How does an antibody grip a surface that offers so few charged side chains? This site on an SCP2 sterol-binding domain-containing protein from an Alphaproteobacteria bacterium is mostly helical, and it mixes greasy residues such as methionine and leucine with several glycines, where there is only backbone to hold. A binder has to fit both kinds of surface at once.

The target's sequence is: MYSVGMSLEDLQQKIMTKLSLAPPLGAKIKFDCGEDGLILLDGTGPAPVFSTGAAAEAEADTTMHCTAETLRGIAAGTTDPTLAYMTGSLRIEGSLGYALKLAGILGD

The starting binder is an antibody Fv: VH: QVQLVQSGAEVKKPGASVKVSCKASGYTFTDYWIQWVRQAPGQGLEWMGEINAYNGQTEYTENFKDRVTMTRDTSTSTVYMELSSLRSEDTAVYYCARFLIGAYYTITLDVWGQGTLVTVSS VL: DIQMTQSPSSLSASVGDRVTITCGASENIDDYLNWYQQKPGKAPKLLIYGTDNLEDGVPSRFSGSGSGTDFTLTISSLQPEDFATYYCQNLVTSPWTFGQGTKVEIK

Modelled complex:
């Protein structure tokens, strides 16, 4: 069974799980999956906080542009985030360093 | 061995265009962005822009966006940079370089072409 | 765009001297700062990446330090082959801007 909207909610939970095992990110990261949705991760506090809808339009240090499928693959470790960036499947606006640190955490 | 080999020196008049080639070998061409950097005589390095060899996406600085076009040919593993409406201040050595994300997500311009001198004179 | 400012623009030094070059960023770039060496008529050569990591084949007399907005390249004992121009570069976000360069000349 397959759903695009439920896929983004599943992604948020997977990201939360991965982040709980790593030091605080120290940055705000926006996931722009186009028509699949927009998610803001606030990693500046002691625990990560996700926002969607209008709240996800707030400023971020980094925006990661990719399909939900690409983001899911990065989070599951089946898509190499470095290769995704190098081939353009993952586009990064703002800080590349924070985006790569997050992608590394997710791809582990 | 990883190499970037550029086309030879060019002499142009103001108002003309120049197209510089950068041929890659020794690695998977489509896995890397290629950067373009120029250096006017006695001056520092100026980043002009970049092209994704896989999909042809480009990014240019504001200084060049109206006059530069970067393209690539995956069948020959070659990137091209074309600068139009040349002026005397465009006299410079033009370099291509490979963008590498390495271990621990470190970022480098690790391999450079030999440079192409473009002289713009009346 | 992030502006990179090097100091000094040039310096004269003798073989054996300790040389220090600084690079300031207009915004926080964490440790995404590279150093390049360029000799006349040659392409730049990667020297140090990520602030303090030596590229393979680079002598241990070269070292880098700093974080955030303030960075330093140090040559602990200058050698004849080290007379060159040195550039820092922002790698945190495009445009991947360079400092204006520091020319190291023999005294």
């Amino acid at each position: 069974m397959y759903s695009v909207g439920m896929s983004l909610e599943d992604l948020q939970q997977k990201i939360m799980t991965k982040l709980s095992l790593a030091p605080p990110l120290g940055a705000k990261i926006k996931f722009d999956c186009g028509e699949d949705g927009l998610i803001l991760l606030d990693g500046t506090g002691p625990a990560p906080v996700f926002s969607t809808g209008a709240a996800a339009e707030a400023e971020a240090d980094t925006t990661m542009h990719c399909t939900a499928e690409t983001l899911r693959g990065i989070a599951a470790g089946t898509t190499d985030p470095t290769l995704a960036y190098m081939t353009g499947s993952l586009r990064i606006e703002g800080s590349l360093g924070y985006a790569l640190k997050l992608a590394g955490i997710l791809g582990d | 061995q990883v190499q970037l080999v550029q086309s030879g020196a060019e002499v142009k008049k103001p108002g003309a265009s120049v197209k510089v080639s950068c041929k890659a070998s020794g690695y998977t061409f489509t896995d890397y962005w290629i950067q373009w950097v120029r250096q006017a005589p006695g001056q520092g390095l100026e980043w002009m822009g970049e092209i994704n060899a896989y999909n042809g996406q480009t990014e240019y600085t504001e200084n060049f966006k109206d006059r530069v076009t970067m393209t690539r040919d995956t069948s020959t593993s070659t990137v091209y940079m074309e600068l139009s409406s040349l002026r005397s201040e465009d006299t410079a050595v033009y370099y291509c370089a490979r963008f590498l994300i390495g271990a621990y997500y470190t970022i480098t311009l690790d391999v450079w072409g030999q440079g192409t001198l473009v002289t713009v004179s009346s | 765009d992030i502006q990179m400012t090097q100091s000094p623009s040039s310096l004269s030094a003798s073989v054996g001297d300790r040389v220090t070059i600084t690079c300031g960023a207009s915004e926080n770039i964490d440790d995404y700062l590279n150093w390049y060496q360029q000799k006349p008529g040659k392409a730049p050569k990667l020297l140090i990446y990520g602030t303090d990591n030596l590229e393979d084949g680079v002598p241990s007399r070269f070292s880098g330090s700093g974080s955030g907005t303030d960075f330093t390249l140090t040559i602990s004992s200058l050698q004849p082959e080290d007379f060159a121009t040195y550039y820092c570069q922002n790698l945190v976000t495009s445009p991947w801007t360079f400092g204006q360069g520091t020319k190291v000349e023999i005294k």

Every structure and binding effect here is inferred by computation, not observed in an experiment. Binder residues carry a VH or VL prefix, and residues without one belong to the target. Numbering runs sequentially along each chain, with no antibody scheme applied. Each variant is built on the best design so far, the incumbent, and compared with it.

In the starting model, VH F99, VH I101, VH Y105 and VH I107, all in CDR-H3, cover a hydrophobic patch around the target's M86, L96 and L100. The VL loops hydrogen-bond to the backbone of G94, L96 and G97, and VH E59 forms a salt bridge with R91.

## VH T30L

Should we expect VH T30L to leave binding intact, or change it? Leave it about intact, by prediction. This CDR-H1 threonine only grazes the target's M86 and T87, and the leucine makes no lasting contact at all. Extra hydrophobic surface presumably earns nothing where there is nothing to bury it against. The incumbent stays.

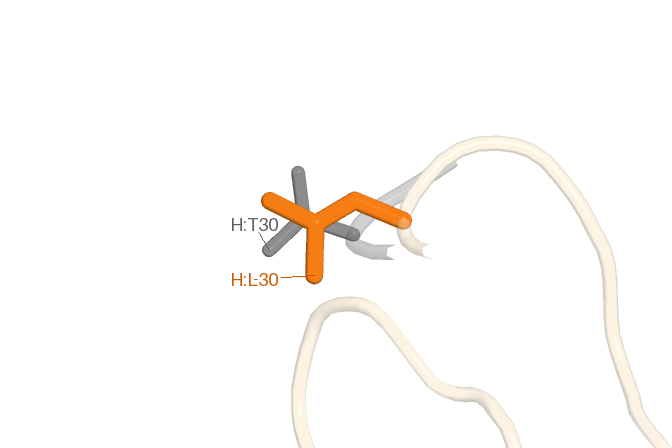
VH T30L, with the old side chain in gray and the new one in orange; target residues are blue in close-ups, but none is near enough to be drawn here. Here and below, any dashes link polar atoms that lie close in one sampled model; the text counts only contacts that most of the models share.

## VH Y32H + VH Y105R

Is the VH Y32H + VH Y105R variant predicted to be the better binder? No, it is predicted to be far worse, and is dropped. VH Y32, in CDR-H1, only brushes M86, whereas the ring of VH Y105 lies against L100 and G104.

The variant cannot be placed reliably on the target, so its contacts are unknown. Trading a flat ring for a flexible, charged arginine beside a leucine looks like the costlier change, but the pair does not separate the two edits.

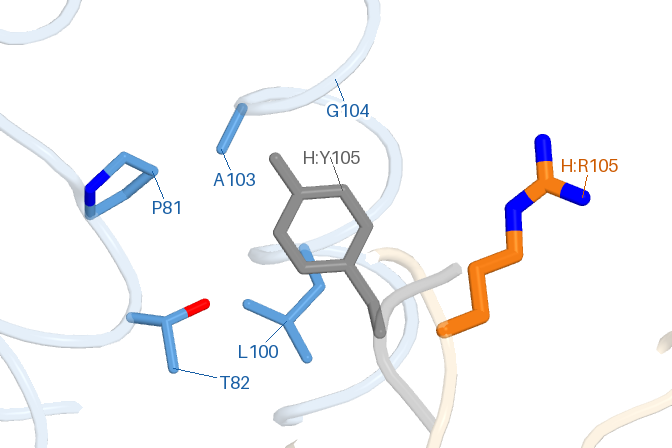
VH Y105R beside the target's P81, T82, L100, A103 and G104.

## VH I101Y + VL Y32W

Does VH I101Y + VL Y32W leave affinity intact? No, predicted affinity drops sharply. In the incumbent, VH I101 nestles among T82, Y85, M86 and L100, while VL Y32, in CDR-L1, rests on G97 and hydrogen-bonds to its backbone.

Both edits add bulk, and no trustworthy bound structure emerges. Crowding is a plausible cause, particularly around the well-enclosed isoleucine, though either edit could be responsible. Neither is kept.

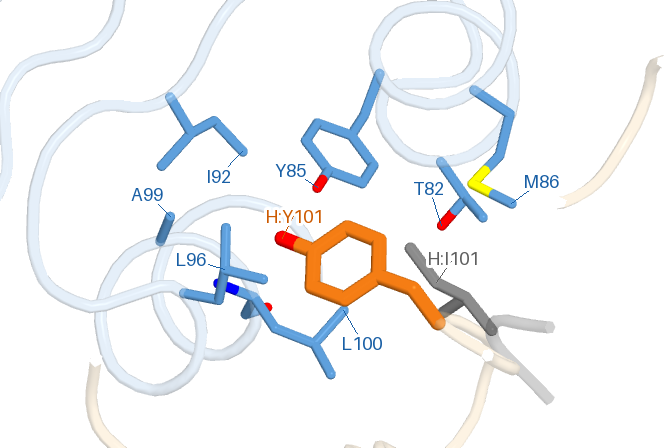
VH I101Y among target residues including T82, Y85, M86, L96 and L100.

## VH Y105G

Does VH Y105G make this a weaker binder? Yes, much weaker in the prediction, so the tyrosine stays. Glycine removes the whole side chain that covers L100 and G104, and the model no longer settles on a binding arrangement. The lost packing probably matters, and glycine may also loosen CDR-H3, which carries several other contact residues.

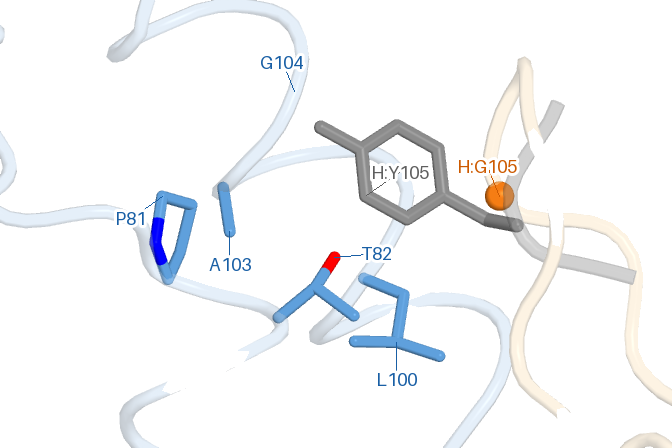
VH Y105G with the target's P81, T82, L100, A103 and G104.

## VH Y105W

Which word fits the VH Y105W variant's predicted binding, stronger or weaker? Weaker, by a wide margin, and the incumbent stands. Tryptophan keeps an aromatic face at the position that meets L100 and G104, yet it yields no dependable complex. Aromatic character alone is apparently not enough: the fused rings may be the wrong size or shape to lie against this helix.

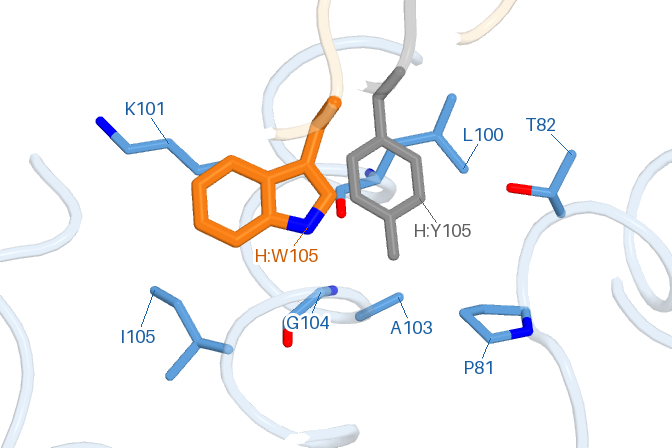
VH Y105W near target residues including P81, L100, K101, A103 and G104.

## VH F99W

Should VH F99W be avoided? Yes, predicted binding drops, and the edit is discarded. VH F99 presses against both M86 and L96, nonpolar partners well suited to a phenyl ring. With tryptophan, the binder's position on the target becomes uncertain. A reasonable guess is that the space fits one ring better than two.

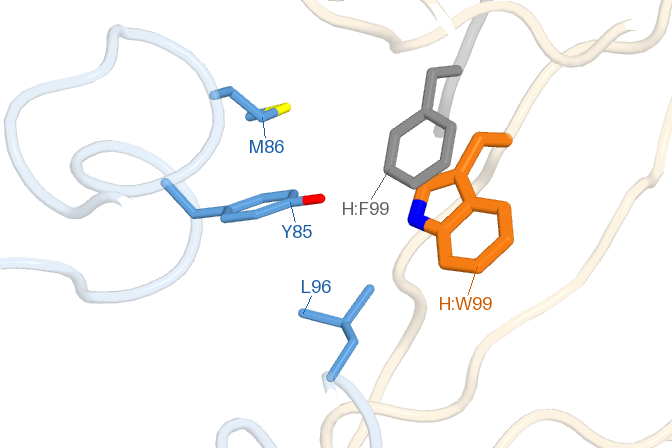
VH F99W next to the target's Y85, M86 and L96.

## VL Y32F

Should we expect VL Y32F to leave binding intact, or change it? Change it, for the better, according to the prediction. Removing the hydroxyl gives up the hydrogen bond to the G97 backbone, but the ring still rests on that glycine. Elsewhere, VH Y105 extends its reach to P81 and A103, and VL D30 meets Y98.

A hydrogen bond at an interface has to repay the cost of stripping water from its partners. This one may not, or the smaller side chain may simply let the Fv sit closer. The variant becomes the incumbent.

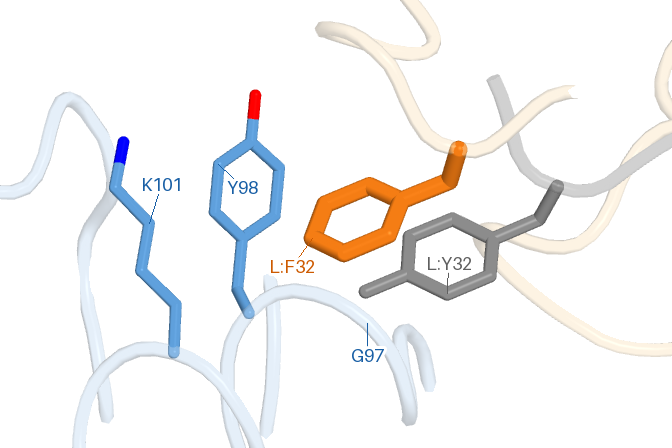
VL Y32F beside the target's G97, Y98 and K101.

## VH W33F

Is the VH W33F variant predicted to be the better binder? Yes, it is predicted better, and the edit is carried forward. In the incumbent, this CDR-H1 tryptophan leans on Y85 and M86, and phenylalanine keeps both partners. The only other change is that VH I101 loses touch with M86, so the contacts do not explain the gain. Perhaps the smaller ring does the same job with less strain.

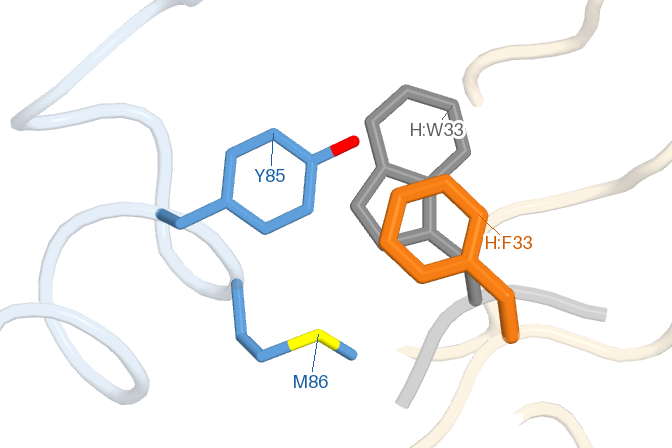
VH W33F with the target's Y85 and M86.

## VL T93A

Does VL T93A leave affinity intact? Yes, computed affinity is about the same. This CDR-L3 threonine hydrogen-bonds to the G94 backbone and touches S95. Alanine keeps the S95 contact and loses the bond, while VH I101 regains M86. That suggests the bond is worth little on balance, or that the restored packing offsets it. With no gain, the incumbent keeps its threonine.

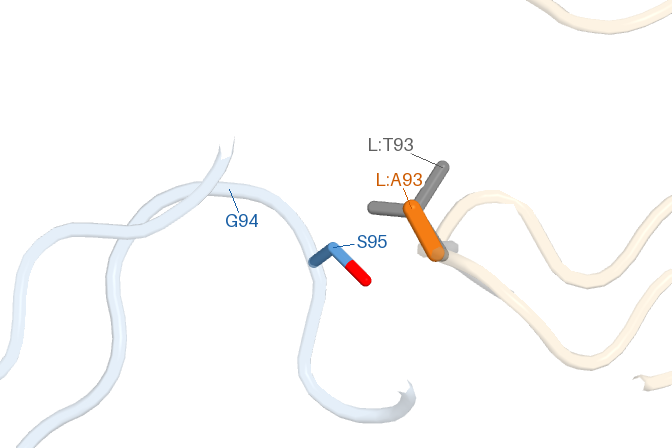
VL T93A beside the target's G94 and S95.

## VL T93P

Does VL T93P make this a weaker binder? Yes, it is modelled as far weaker and is set aside. Proline touches G94 but has neither the threonine's hydrogen bond nor its S95 contact. Next door, VL V92 loses its backbone-to-backbone hydrogen bond with G97.

Since alanine is tolerated here, the missing hydroxyl is an unlikely explanation. Proline restricts the main chain and has no amide hydrogen, so it probably disturbs the way CDR-L3 lines up with the target's backbone.

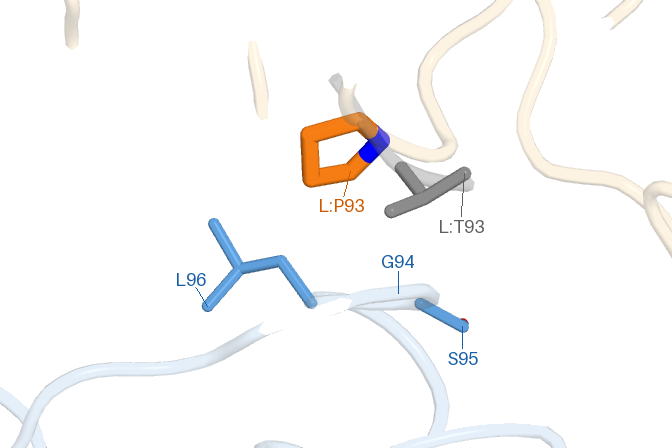
VL T93P near the target's G94, S95 and L96, with the old binder laid onto the new pose.

## VL V92M

Stronger or weaker: which describes the VL V92M variant? Stronger, by prediction, and it takes over as incumbent. The main chain at this CDR-L3 position hydrogen-bonds to S95 and to the backbones of L96 and G97, and those bonds all survive. Where valine packs against Y98, the longer, flexible methionine lies across G97 as well.

CDR-L1 changes partners too. VL N28 gains a hydrogen bond to Y98, while VL D30 trades Y98 for K101 and VL F32 trades it for L100. In CDR-L3, VL T93 loses its bond to G94. The likely benefit is fuller coverage of the helix with the central backbone pairing preserved.

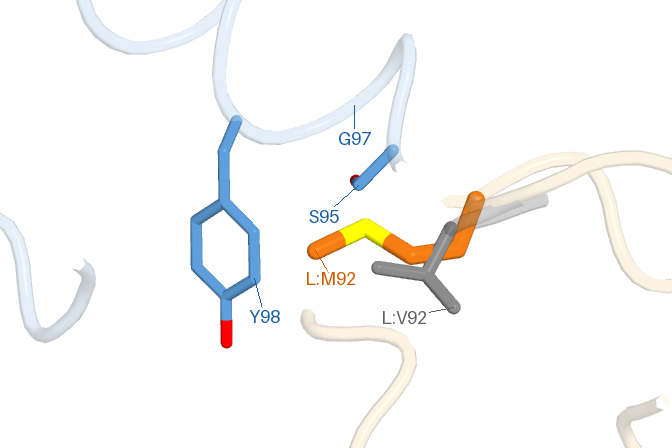
VL V92M with the target's S95, G97 and Y98.

## VH D31L

Is VH D31L an edit to avoid? Yes, binding is predicted to drop, so the incumbent holds. The aspartate sits in CDR-H1 at the rim of the interface, just skimming M86, and leucine manages only glancing contact with L83 and M86. Such faint contacts say little about the loss, though a mostly exposed position may suit a polar residue better than a greasy one.

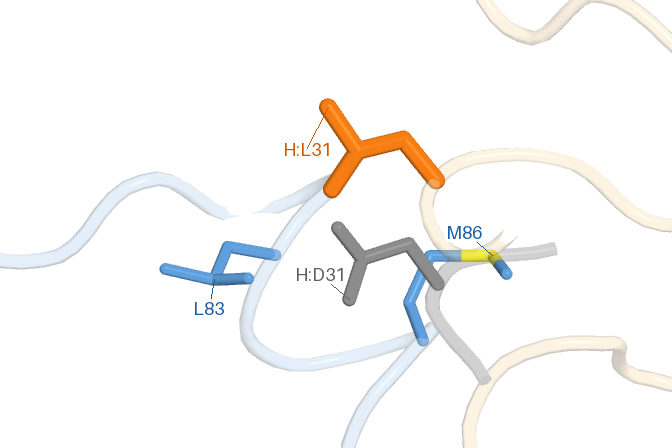
VH D31L near the target's L83 and M86.

## VH D31K

Should we expect VH D31K to preserve binding, or change it? Change it, for the worse, in the prediction. Lysine skims M86 much as aspartate does, but contacts shift elsewhere. VH Y54 picks up M86 and VL D30 hydrogen-bonds to Y98, while VH I101 loses T82 and VH Y105 gives up P81 and A103 for K101.

Both a hydrophobic and a positive replacement fare worse, so polarity alone is not the answer. Aspartate's short, negative side chain may help indirectly, through loop shape or electrostatics, and it stays.

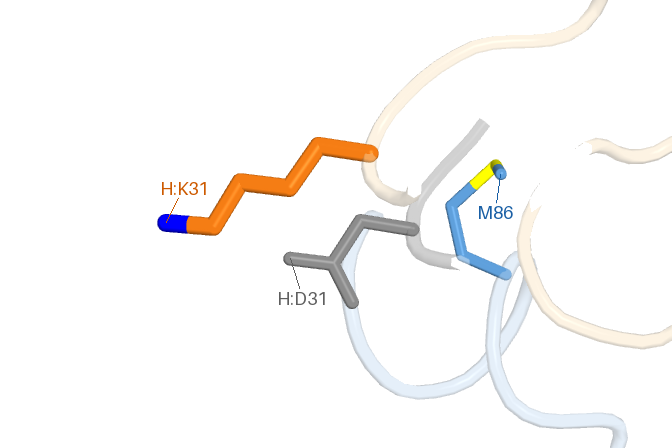
VH D31K beside the target's M86.

## VH F99Y + VH Y105H

Is the VH F99Y + VH Y105H variant predicted to bind better? No, it is predicted far worse, and neither edit is kept. Where VH F99 sits firmly on M86 and L96, tyrosine only brushes those two and Y85. Histidine at VH 105 keeps G104 and hydrogen-bonds to the L100 backbone, but loses the packing against P81, L100 and A103.

Both edits bring more polar groups to a largely nonpolar surface, and the new bond seems a poor exchange for the lost packing. How the damage divides between them is unknown.

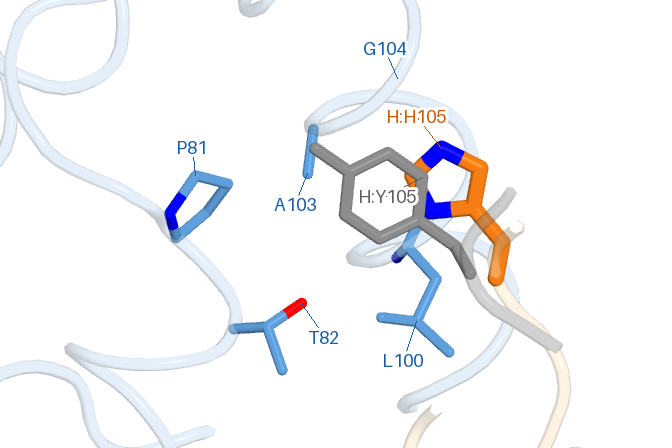
VH Y105H with the target's P81, T82, L100, A103 and G104.

## VH L109F + VL T93R

Does VH L109F + VL T93R leave affinity unchanged? No, predicted affinity increases, and both edits are kept. Neither leucine nor phenylalanine at VH 109, in CDR-H3, makes a persistent target contact. Arginine at VL 93 gives up the hydrogen bond that the incumbent's threonine makes to S95, and lies along both G94 and S95. VL M92 likewise swaps its hydrogen bond to S95 for packing.

Arginine forms no salt bridge here, so its long side chain may serve mainly to cover the target's loop. The phenylalanine might brace CDR-H3 from within the Fv. Neither edit is tested alone, so the credit belongs to the pair.

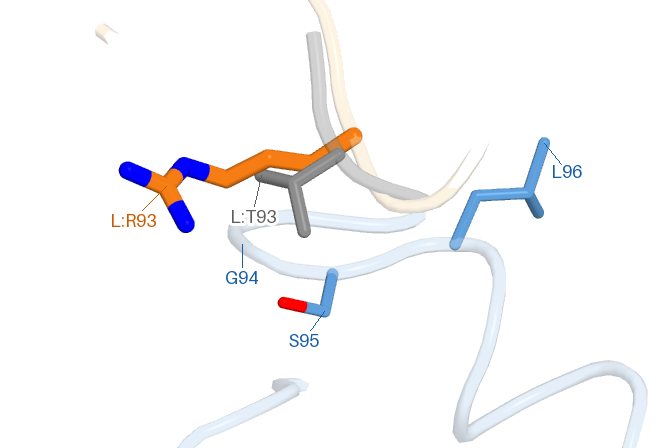
VL T93R beside the target's G94, S95 and L96.

## What this target wants

The best design overall carries VH W33F + VH L109F + VL Y32F + VL V92M + VL T93R. It is predicted to bind far better than the start, and its interface is modelled with confidence.

Its sequence is: VH: QVQLVQSGAEVKKPGASVKVSCKASGYTFTDYFIQWVRQAPGQGLEWMGEINAYNGQTEYTENFKDRVTMTRDTSTSTVYMELSSLRSEDTAVYYCARFLIGAYYTITFDVWGQGTLVTVSS VL: DIQMTQSPSSLSASVGDRVTITCGASENIDDFLNWYQQKPGKAPKLLIYGTDNLEDGVPSRFSGSGSGTDFTLTISSLQPEDFATYYCQNLMRSPWTFGQGTKVEIK

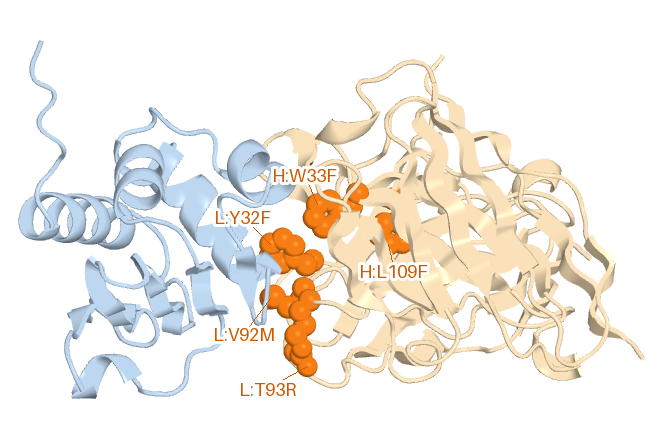
The whole final complex, with the target in pale blue, the binder in pale orange and the side chains that differ from the start as orange spheres.

The predictions favor a closely fitted hydrophobic cover over the target's helices. CDR-H3 supplies its center: phenylalanine at VH 99 on M86 and L96, isoleucine at VH 101 among T82, Y85, M86 and L100, and tyrosine at VH 105 across P81, L100, A103 and G104. On the flanks, plain phenyl rings are preferred at VH 33, against Y85 and M86, and at VL 32, over G97 and L100. VH I107 and VL W96 also meet L96, VH N52 bonds to the M86 backbone and VH Y54 rests on T87, though no variant tests these.

CDR-L3 appears to need its main chain paired with the backbone of L96 and G97, with methionine favored over valine at VL 92. The hydroxyls at VL 32 and VL 93 look expendable. VL 93 accepts alanine, and arginine there is favored together with phenylalanine at VH 109.

The predictions argue against proline at VL 93, tryptophan at VH 99 or VH 105, glycine at VH 105, and leucine or lysine in place of VH D31. Paired edits that bring more polar side chains into the CDR-H3 core also fare badly. On this surface, they reward side chains that fit over those that merely add bulk or another hydrogen bond.